A leucine sits near the end of a helix, its greasy side chain not far from a cluster of charged residues. It belongs to our target, the bacterial ribonuclease VapC, and we follow a 91-residue minibinder as it is edited against that surface. Every structure and binding outcome here is computed, and none is measured.

The target: MIVVDASVLANALADDSDDGERARARLLSENRLVAPELIDVEVASVFRRRWLAGDLDEERLALAIEDLAAVGIERMPMRQLMSRVIDLRRNVTPYDAVYVALAEVLGCSLLTADQRLALAPGPRCEIEALTSRR

The starting binder: DDDETEDTEELIEALWEKAEDDEYLQDILKYIRKKLKESDGDGKRLKYLRRALRAIWLYLLARRNGGGYYHYRRRRRRRRRRRRRRRRRRR

A model of the two together, with the target as the first chain:
């Protein structure tokens, strides 16, 4: 079981390069994938930014959104995490802290593509950075 | 010695492990692995093979969510995609 953030999931759904394949392989190696409900909005935001930049066409964006709904990731409520989210505020934004707090409550790791989050002080869970080979 | 194919091989191994009870998927993965070794770094073929692997990945993850019901919904999406693709080249 692992908590997944939007950076990893967006690559798995919409990146055809090595980063996408690495994300897909890593996600497949876990039997349970979990995320806060916020992940759906964050992934949609990533897809929108890529579409605006010309890196994701309209047809692919529509399919990626449908695939987001279909992918086997369990969404969890965030309300009970907010006290811990605020406790992390010195070094972790609330947007990231909700993923950290969920991983802490579940007693599992957080998977991210963001090395800064993986190195941040304050979290009490392991944070695995899925880094680019470049 | 190609870093790009190393990630592809890792994905194939992960897919193979999850397809252990699926003879049809195993045959498809054997075919893709063979074609990867034959491609000798052909970028167009590599891109096609990578897209096929992503489709298998999505299928395997999606069927863990109650495959029969989800399969029914995917069929409806394919029909919409066919109708939309008849218009082609939209911006």
């Amino acid at each position: 079981m692992i908590v997944v953030d939007a950076s990893v999931l967006a690559n798995a759904l919409a990146d055809d390069s090595d980063d996408g394949e690495r994300a897909r392989a890593r996600l497949l190696s876990e039997n349970r994938l979990v995320a806060p409900e916020l992940i759906d909005v964050e992934v949609a935001s990533v897809f929108r930014r890529r579409w605006l930049a010309g890196d994701l066409d309209e047809e692919r964006l529509a399919l990626a959104i449908e695939d987001l709904a279909a992918v086997g990731i369990e969404r969890m409520p965030m309300r009970q995490l907010m006290s811990r989210v605020i406790d992390l505020r010195r070094n972790v934004t609330p947007y990231d802290a909700v993923y950290v707090a969920l991983a802490e409550v579940l007693g599992c790791s957080l998977l991210t593509a963001d090395q800064r989050l993986a190195l941040a002080p304050g979290p009490r869970c392991e944070i695995e950075a899925l880094t680019s080979r470049r | 010695d190609d870093d790009e194919t190393e990630d592809t091989e890792e994905l194939i191994e992960a897919l193979w492990e999850k397809a252990e009870d699926d003879e049809y998927l195993q045959d498809i993965l054997k075919y893709i692995r063979k074609k990867l070794k034959e491609s000798d770094g052909d970028g167009k073929r590599l891109k096609y093979l990578r897209r096929a692997l992503r489709a298998i990945w999505l299928y395997l993850l999606a069927r863990r969510n109650g495959g029969g019901y989800y399969h029914y919904r995917r069929r409806r999406r394919r029909r919409r995609r066919r109708r939309r693709r008849r218009r082609r080249r939209r911006r």

Our leucine is the target's L28. Substitutions are always in the binder, and the residues they touch are the target's unless I say otherwise.

Trial 1 makes E4->R and R51->S in the starting design, which has no reliable pose and so no contacts to describe. The predicted verdict on binding: improved, and this becomes the running best. Neither new residue holds a steady contact, so the interface doesn't explain the gain.

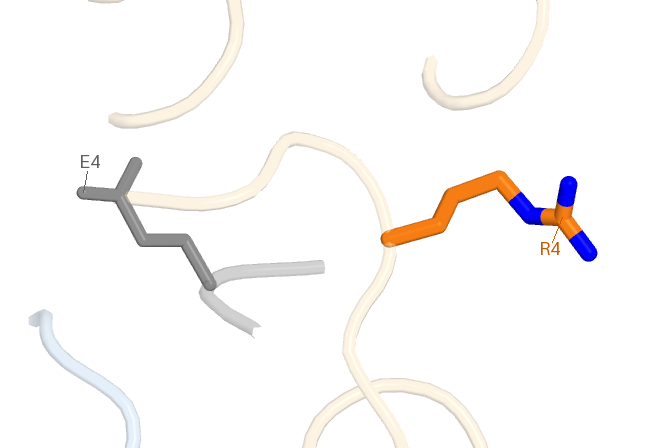
E4->R, with the old binder overlaid on the new pose and no target residue near enough to draw; in close-ups, old side chains are gray, new ones orange and target residues blue. Dashes in these pictures mark polar contacts in a single prediction; only those that persist from model to model count as bonds in the text.

Trial 2 tries Y72->F, where the tyrosine has no lasting contact. We enter this as no predicted change from the running best, which stays. The phenylalanine finds no partner either, so the hydroxyl seems dispensable at this stage.

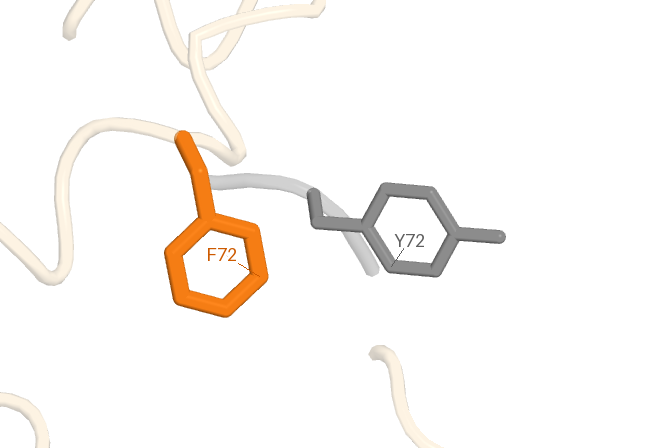
Y72->F, old binder overlaid on the new pose, with no target residue in range.

Trial 3 pairs E10->D with L61->K. E10 forms a salt bridge with R133, and L61 rests on L28 and V71. Adding these should make binding little different, and we keep neither. D10 preserves the bridge. K61 lies against L28 and L33 and hydrogen-bonds to the backbone of L27, E30 and G72, but the binder's R64 loses its backbone bonds to L28 and E30. The gains and losses may cancel.

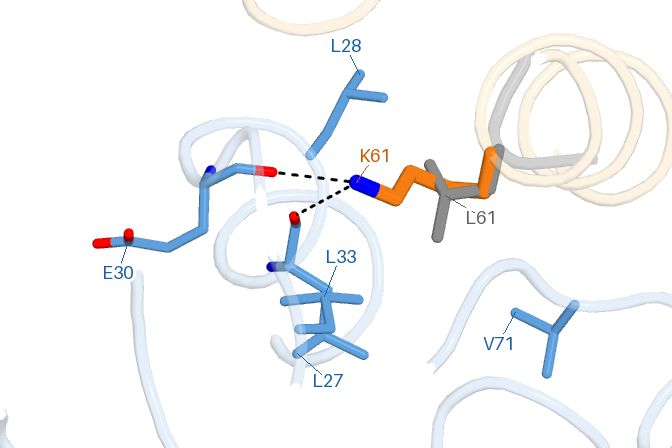
L61->K with target L27, L28, E30, L33 and V71.

Trial 4 is K18->Q, at a lysine that leans on L28. The computed verdict: steady, so the running best stands. Glutamine leans there too, suggesting that this contact needs no charge.

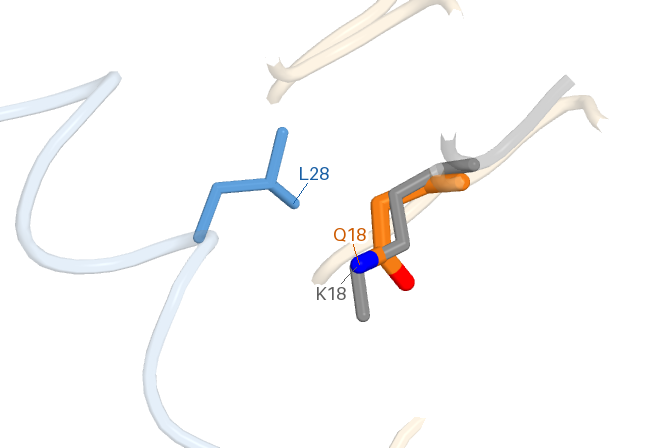
K18->Q beside target L28.

Trial 5 combines A14->L, Y69->P and Y72->E. A14 touches A25, Y69 touches A70, and Y72 has no steady partner. The predictions put this about level with the running best, and we leave it behind. L14 adds L28 to its contacts, while P69 lets go of A70, E72 remains unengaged, and the binder's D7 stops packing on D18. Perhaps that is an even trade.

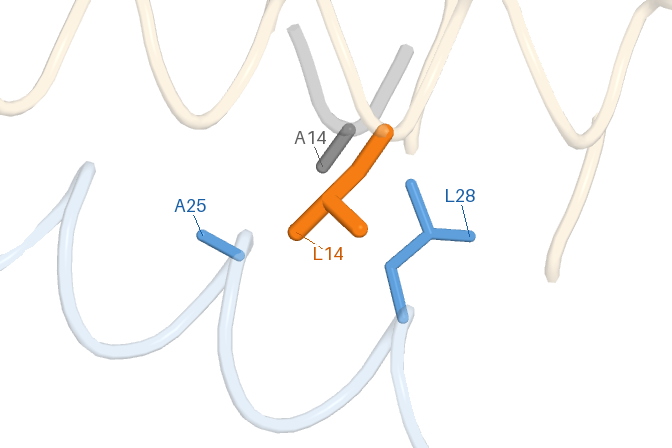
A14->L with target A25 and L28.

Trial 6 makes T8->N and R50->E. T8 hydrogen-bonds to E21 and packs against it; R50 lies on S17 and E21 and forms salt bridges with D18 and E21. These substitutions should make binding far weaker, and we drop them. No reliable pose remains. A glutamate facing two acids would plausibly be repelled, though we can't separate that from the loss of threonine.

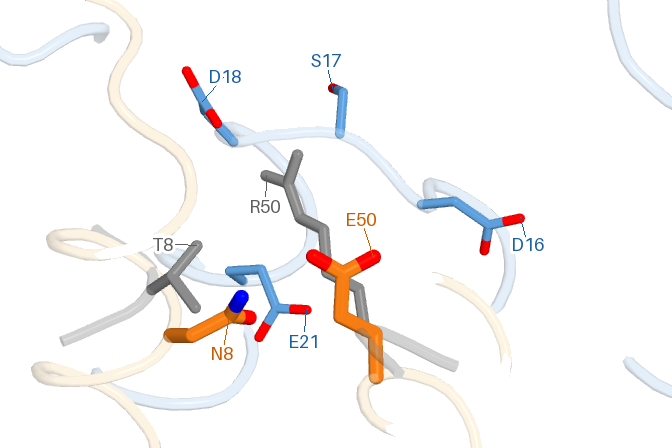
R50->E and T8->N with target D16, S17, D18 and E21.

Trial 7 brings R64->I, N65->R and Y69->R. R64 hydrogen-bonds to the backbone of L28 and E30 and touches N31, N65 grazes V71, G72 and I73, and Y69 rests on A70. The predicted verdict: worsened, so none is kept. The pose becomes uncertain. Isoleucine's side chain cannot donate R64's hydrogen bonds, which is one possible cause among three changes.

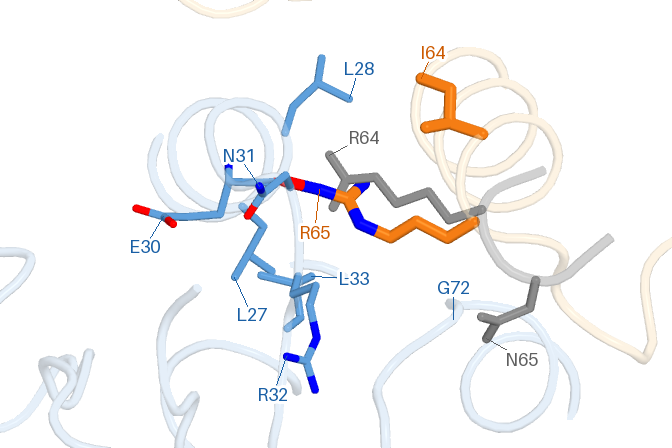
N65->R and R64->I with target L27, L28, E30, N31, R32, L33 and G72.

Trial 8 makes L11->W, R54->T and L58->N. L11 sits on E21, R24 and A25. R54 bridges to D16 and packs on R24, close to the like charge of R60, while L58 covers D67 and V71. We record a large predicted regression from the running best and discard it. There is no trustworthy pose to inspect, but giving up a salt bridge and a hydrophobic contact together could be costly.

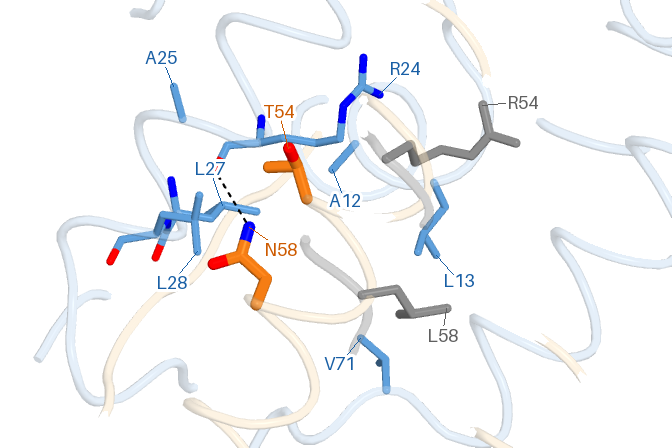
R54->T and L58->N with target A12, L13, R24, A25, L27, L28 and V71.

Trial 9 takes L11->W again, now with N65->M, replacing the leucine on E21, R24 and A25 and the asparagine that skims V71 to I73. The pair should leave binding about the same, and is not adopted. W11 touches only R24, and M65 settles on G72 and I73. Elsewhere, the binder's L60 gains L28, but its D7 and T8 lose polar bonds to R22 and E21. Since tryptophan is tolerated here, trial 8's loss probably involves positions 54 or 58.

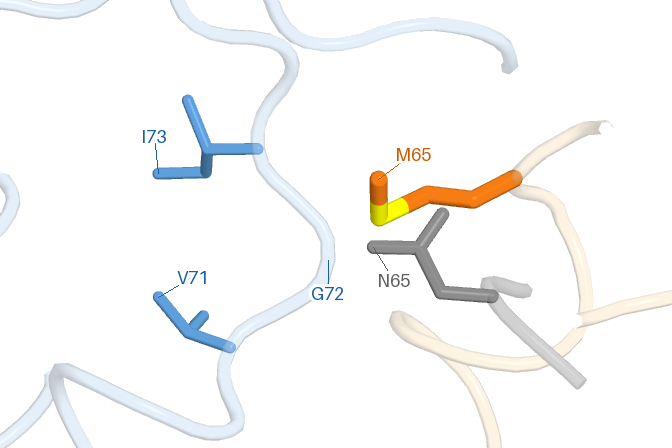
N65->M with target V71, G72 and I73.

Trial 10 pairs D7->A with A62->V. D7 bridges to R22 but presses against another acid, D18, and A62 just brushes A70. The computed verdict: improved, and both carry forward. A7 packs on D18 and R22, V62 rests properly on A70, and the binder's T8 gains a backbone hydrogen bond to E21. Relief of repulsion, fuller packing, or both may be responsible.

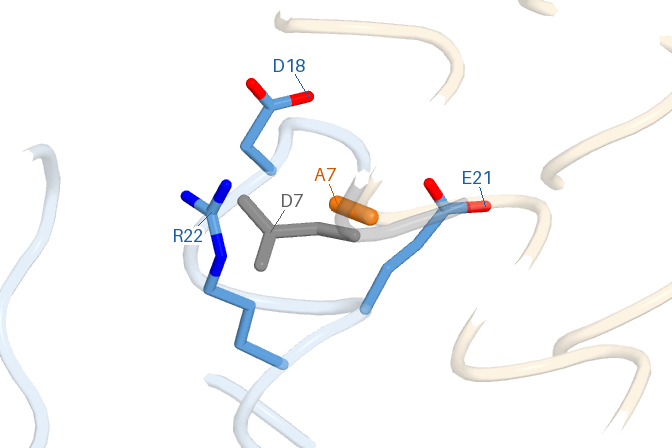
D7->A with target D18, E21 and R22.

Trial 11 makes L11->I, A14->L and V62->Q. The old residues touch, respectively, E21, R24 and A25; A25 alone; and A70. This goes down as a predicted regression, and the running best stays. I11 loses E21, L14 adds L28, and Q62 keeps A70. Helix 3 of the binder even gains contacts with V71, L33 and G72, so the contacts don't readily explain the decline.

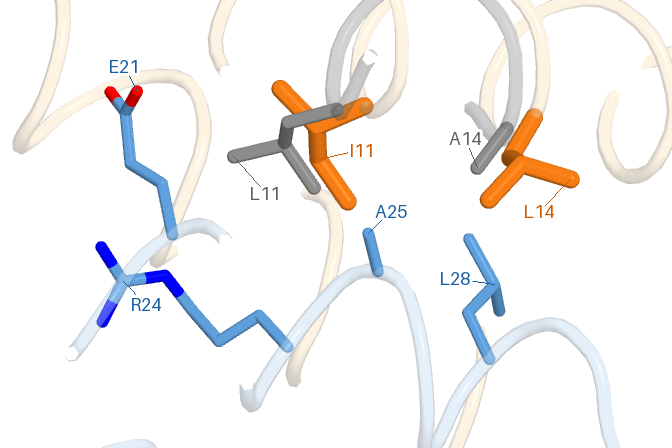
L11->I and A14->L with target E21, R24, A25 and L28.

Trial 12 returns to the lysine against L28 with K18->N. This should make binding tighter, and we keep it. Asparagine also packs on L28. Glutamine removed the same charge without benefit, in an earlier background, so the shorter side chain may matter, but the contacts show no clear reason.

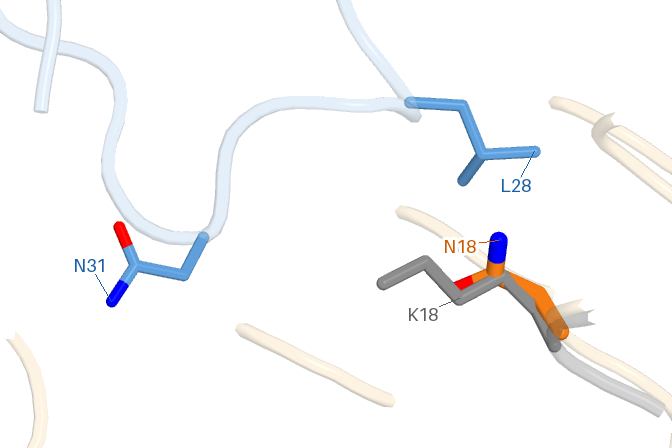
K18->N with target L28 and N31.

Trial 13 tries A7->L and R83->I. A7 lies on D18 and R22, and R83 has no stable contact. The predicted verdict: steady, so neither stays. L7 adds E21, I83 meets E59, and the binder's R87 bridges to E59. However, its T8 loses the backbone bond to E21 and its A14 leaves A25, perhaps offsetting those gains.

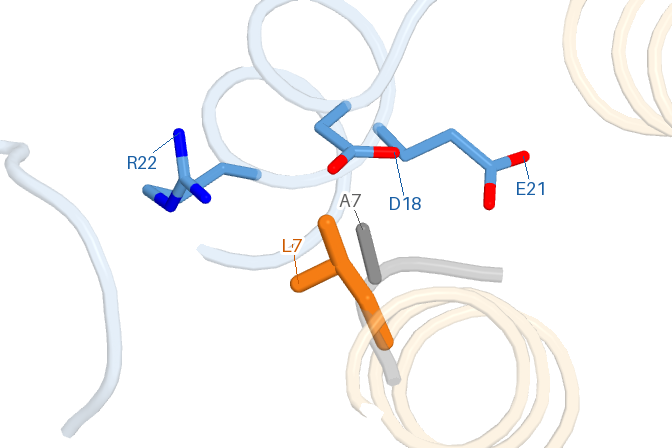
A7->L with target D18, E21 and R22.

Trial 14 changes I28->K, R74->E and R80->E, none of which steadily touches the target. We enter a predicted improvement on the running best, and carry all three forward. The new residues make no steady contacts either. Acids might stabilize the arginine-rich helix 4, but that is conjecture.

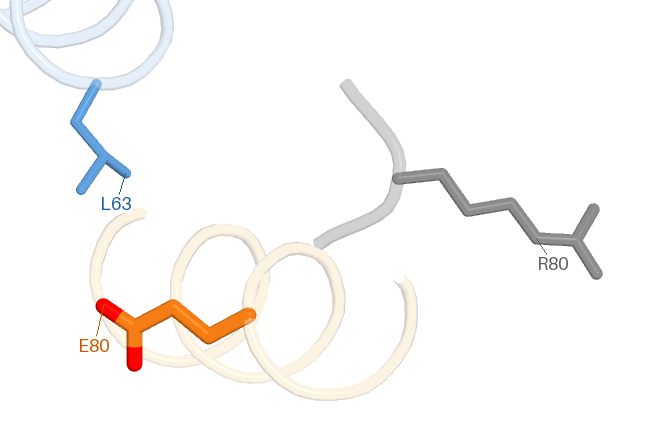
R80->E near target L63, with the old binder overlaid on the new pose.

Trial 15 pairs A14->V with L61->M. A14 touches A25, and L61 now touches only L28. Together they should tighten binding, and both join the running best. V14 spans A25 and L28, and M61 spans L28 and V71. The binder's R64 and Y72 gain hydrogen bonds to the backbone of L27 and D67, respectively. Better coverage of the hydrophobic patch is a plausible reason, although leucine at 14 also reached L28 in trials that brought no gain.

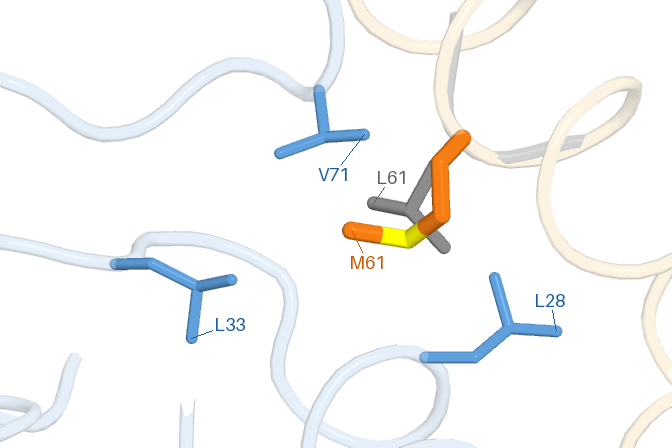
L61->M with target L28, L33 and V71.

Trial 16 makes L60->F and R76->V. L60 rests on L28, while R76 lies on L63 and bridges to D67. The computed verdict: worsened, and we keep neither. F60 still meets L28, but V76 has no steady partner. Although the binder's M61 gains a backbone bond to G72, its R4, W57 and Y72 lose contacts with D18, V71 and D67. The missing salt bridge is a likely contributor, though the phenylalanine may share the blame.

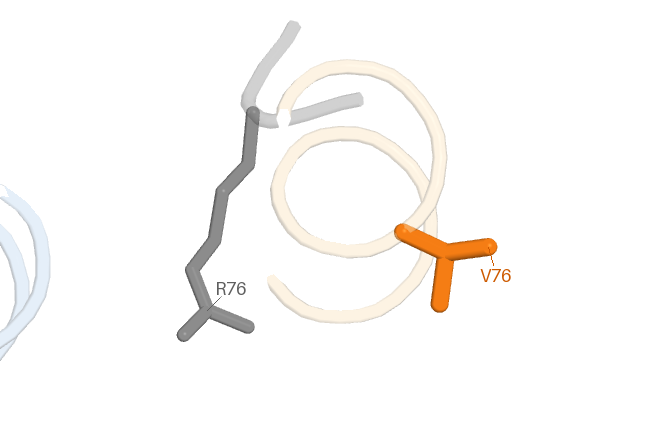
R76->V, old binder overlaid on the new pose, with no target residue close enough to show.

The best design overall is therefore trial 15's, with a confident modelled interface and predicted binding far better than the start's.

Its sequence: DDDRTEATEELIEVLWENAEDDEYLQDKLKYIRKKLKESDGDGKRLKYLRSALRAIWLYLMVRRNGGGYYHYRERRRRRERRRRRRRRRRR

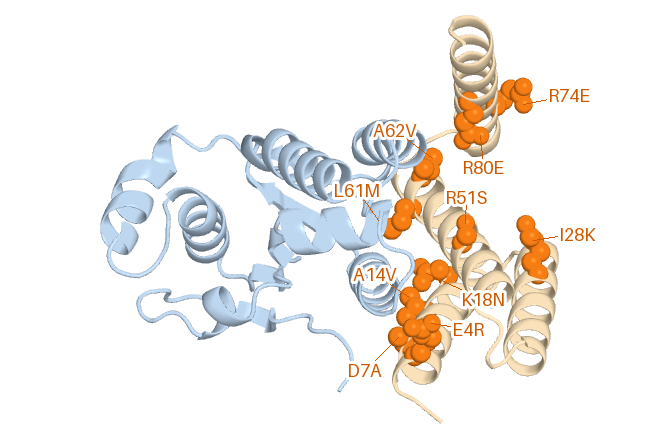
The final complex, target pale blue and binder pale orange, with side chains that differ from the start as orange spheres.

So what does this target want? The predictions favor a hydrophobic center around its A25, L28 and V71, covered by the binder's L11, V14, L60 and M61, with N18 alongside and V62 on A70. The binder's W57, never substituted, spans A12, L13, R24, L28 and V71.

Around that center, they favor arginines facing acids: the binder's R50 to D18 and E21, R54 to D16, R76 to D67, and R79 and R83 to E66. They also favor hydrogen-bond donors, with T8 meeting E21, Y72 meeting D67, and R64 reaching the backbone of L27, L28 and E30.

They suggest avoiding acids at binder positions 7 and 50, and keeping the arginines at 50, 54, 64 and 76, though each of those lessons comes from combined substitutions. Extra bulk alone is not favored: leucine at 7, tryptophan at 11 and phenylalanine at 60 all appear in designs with no predicted gain.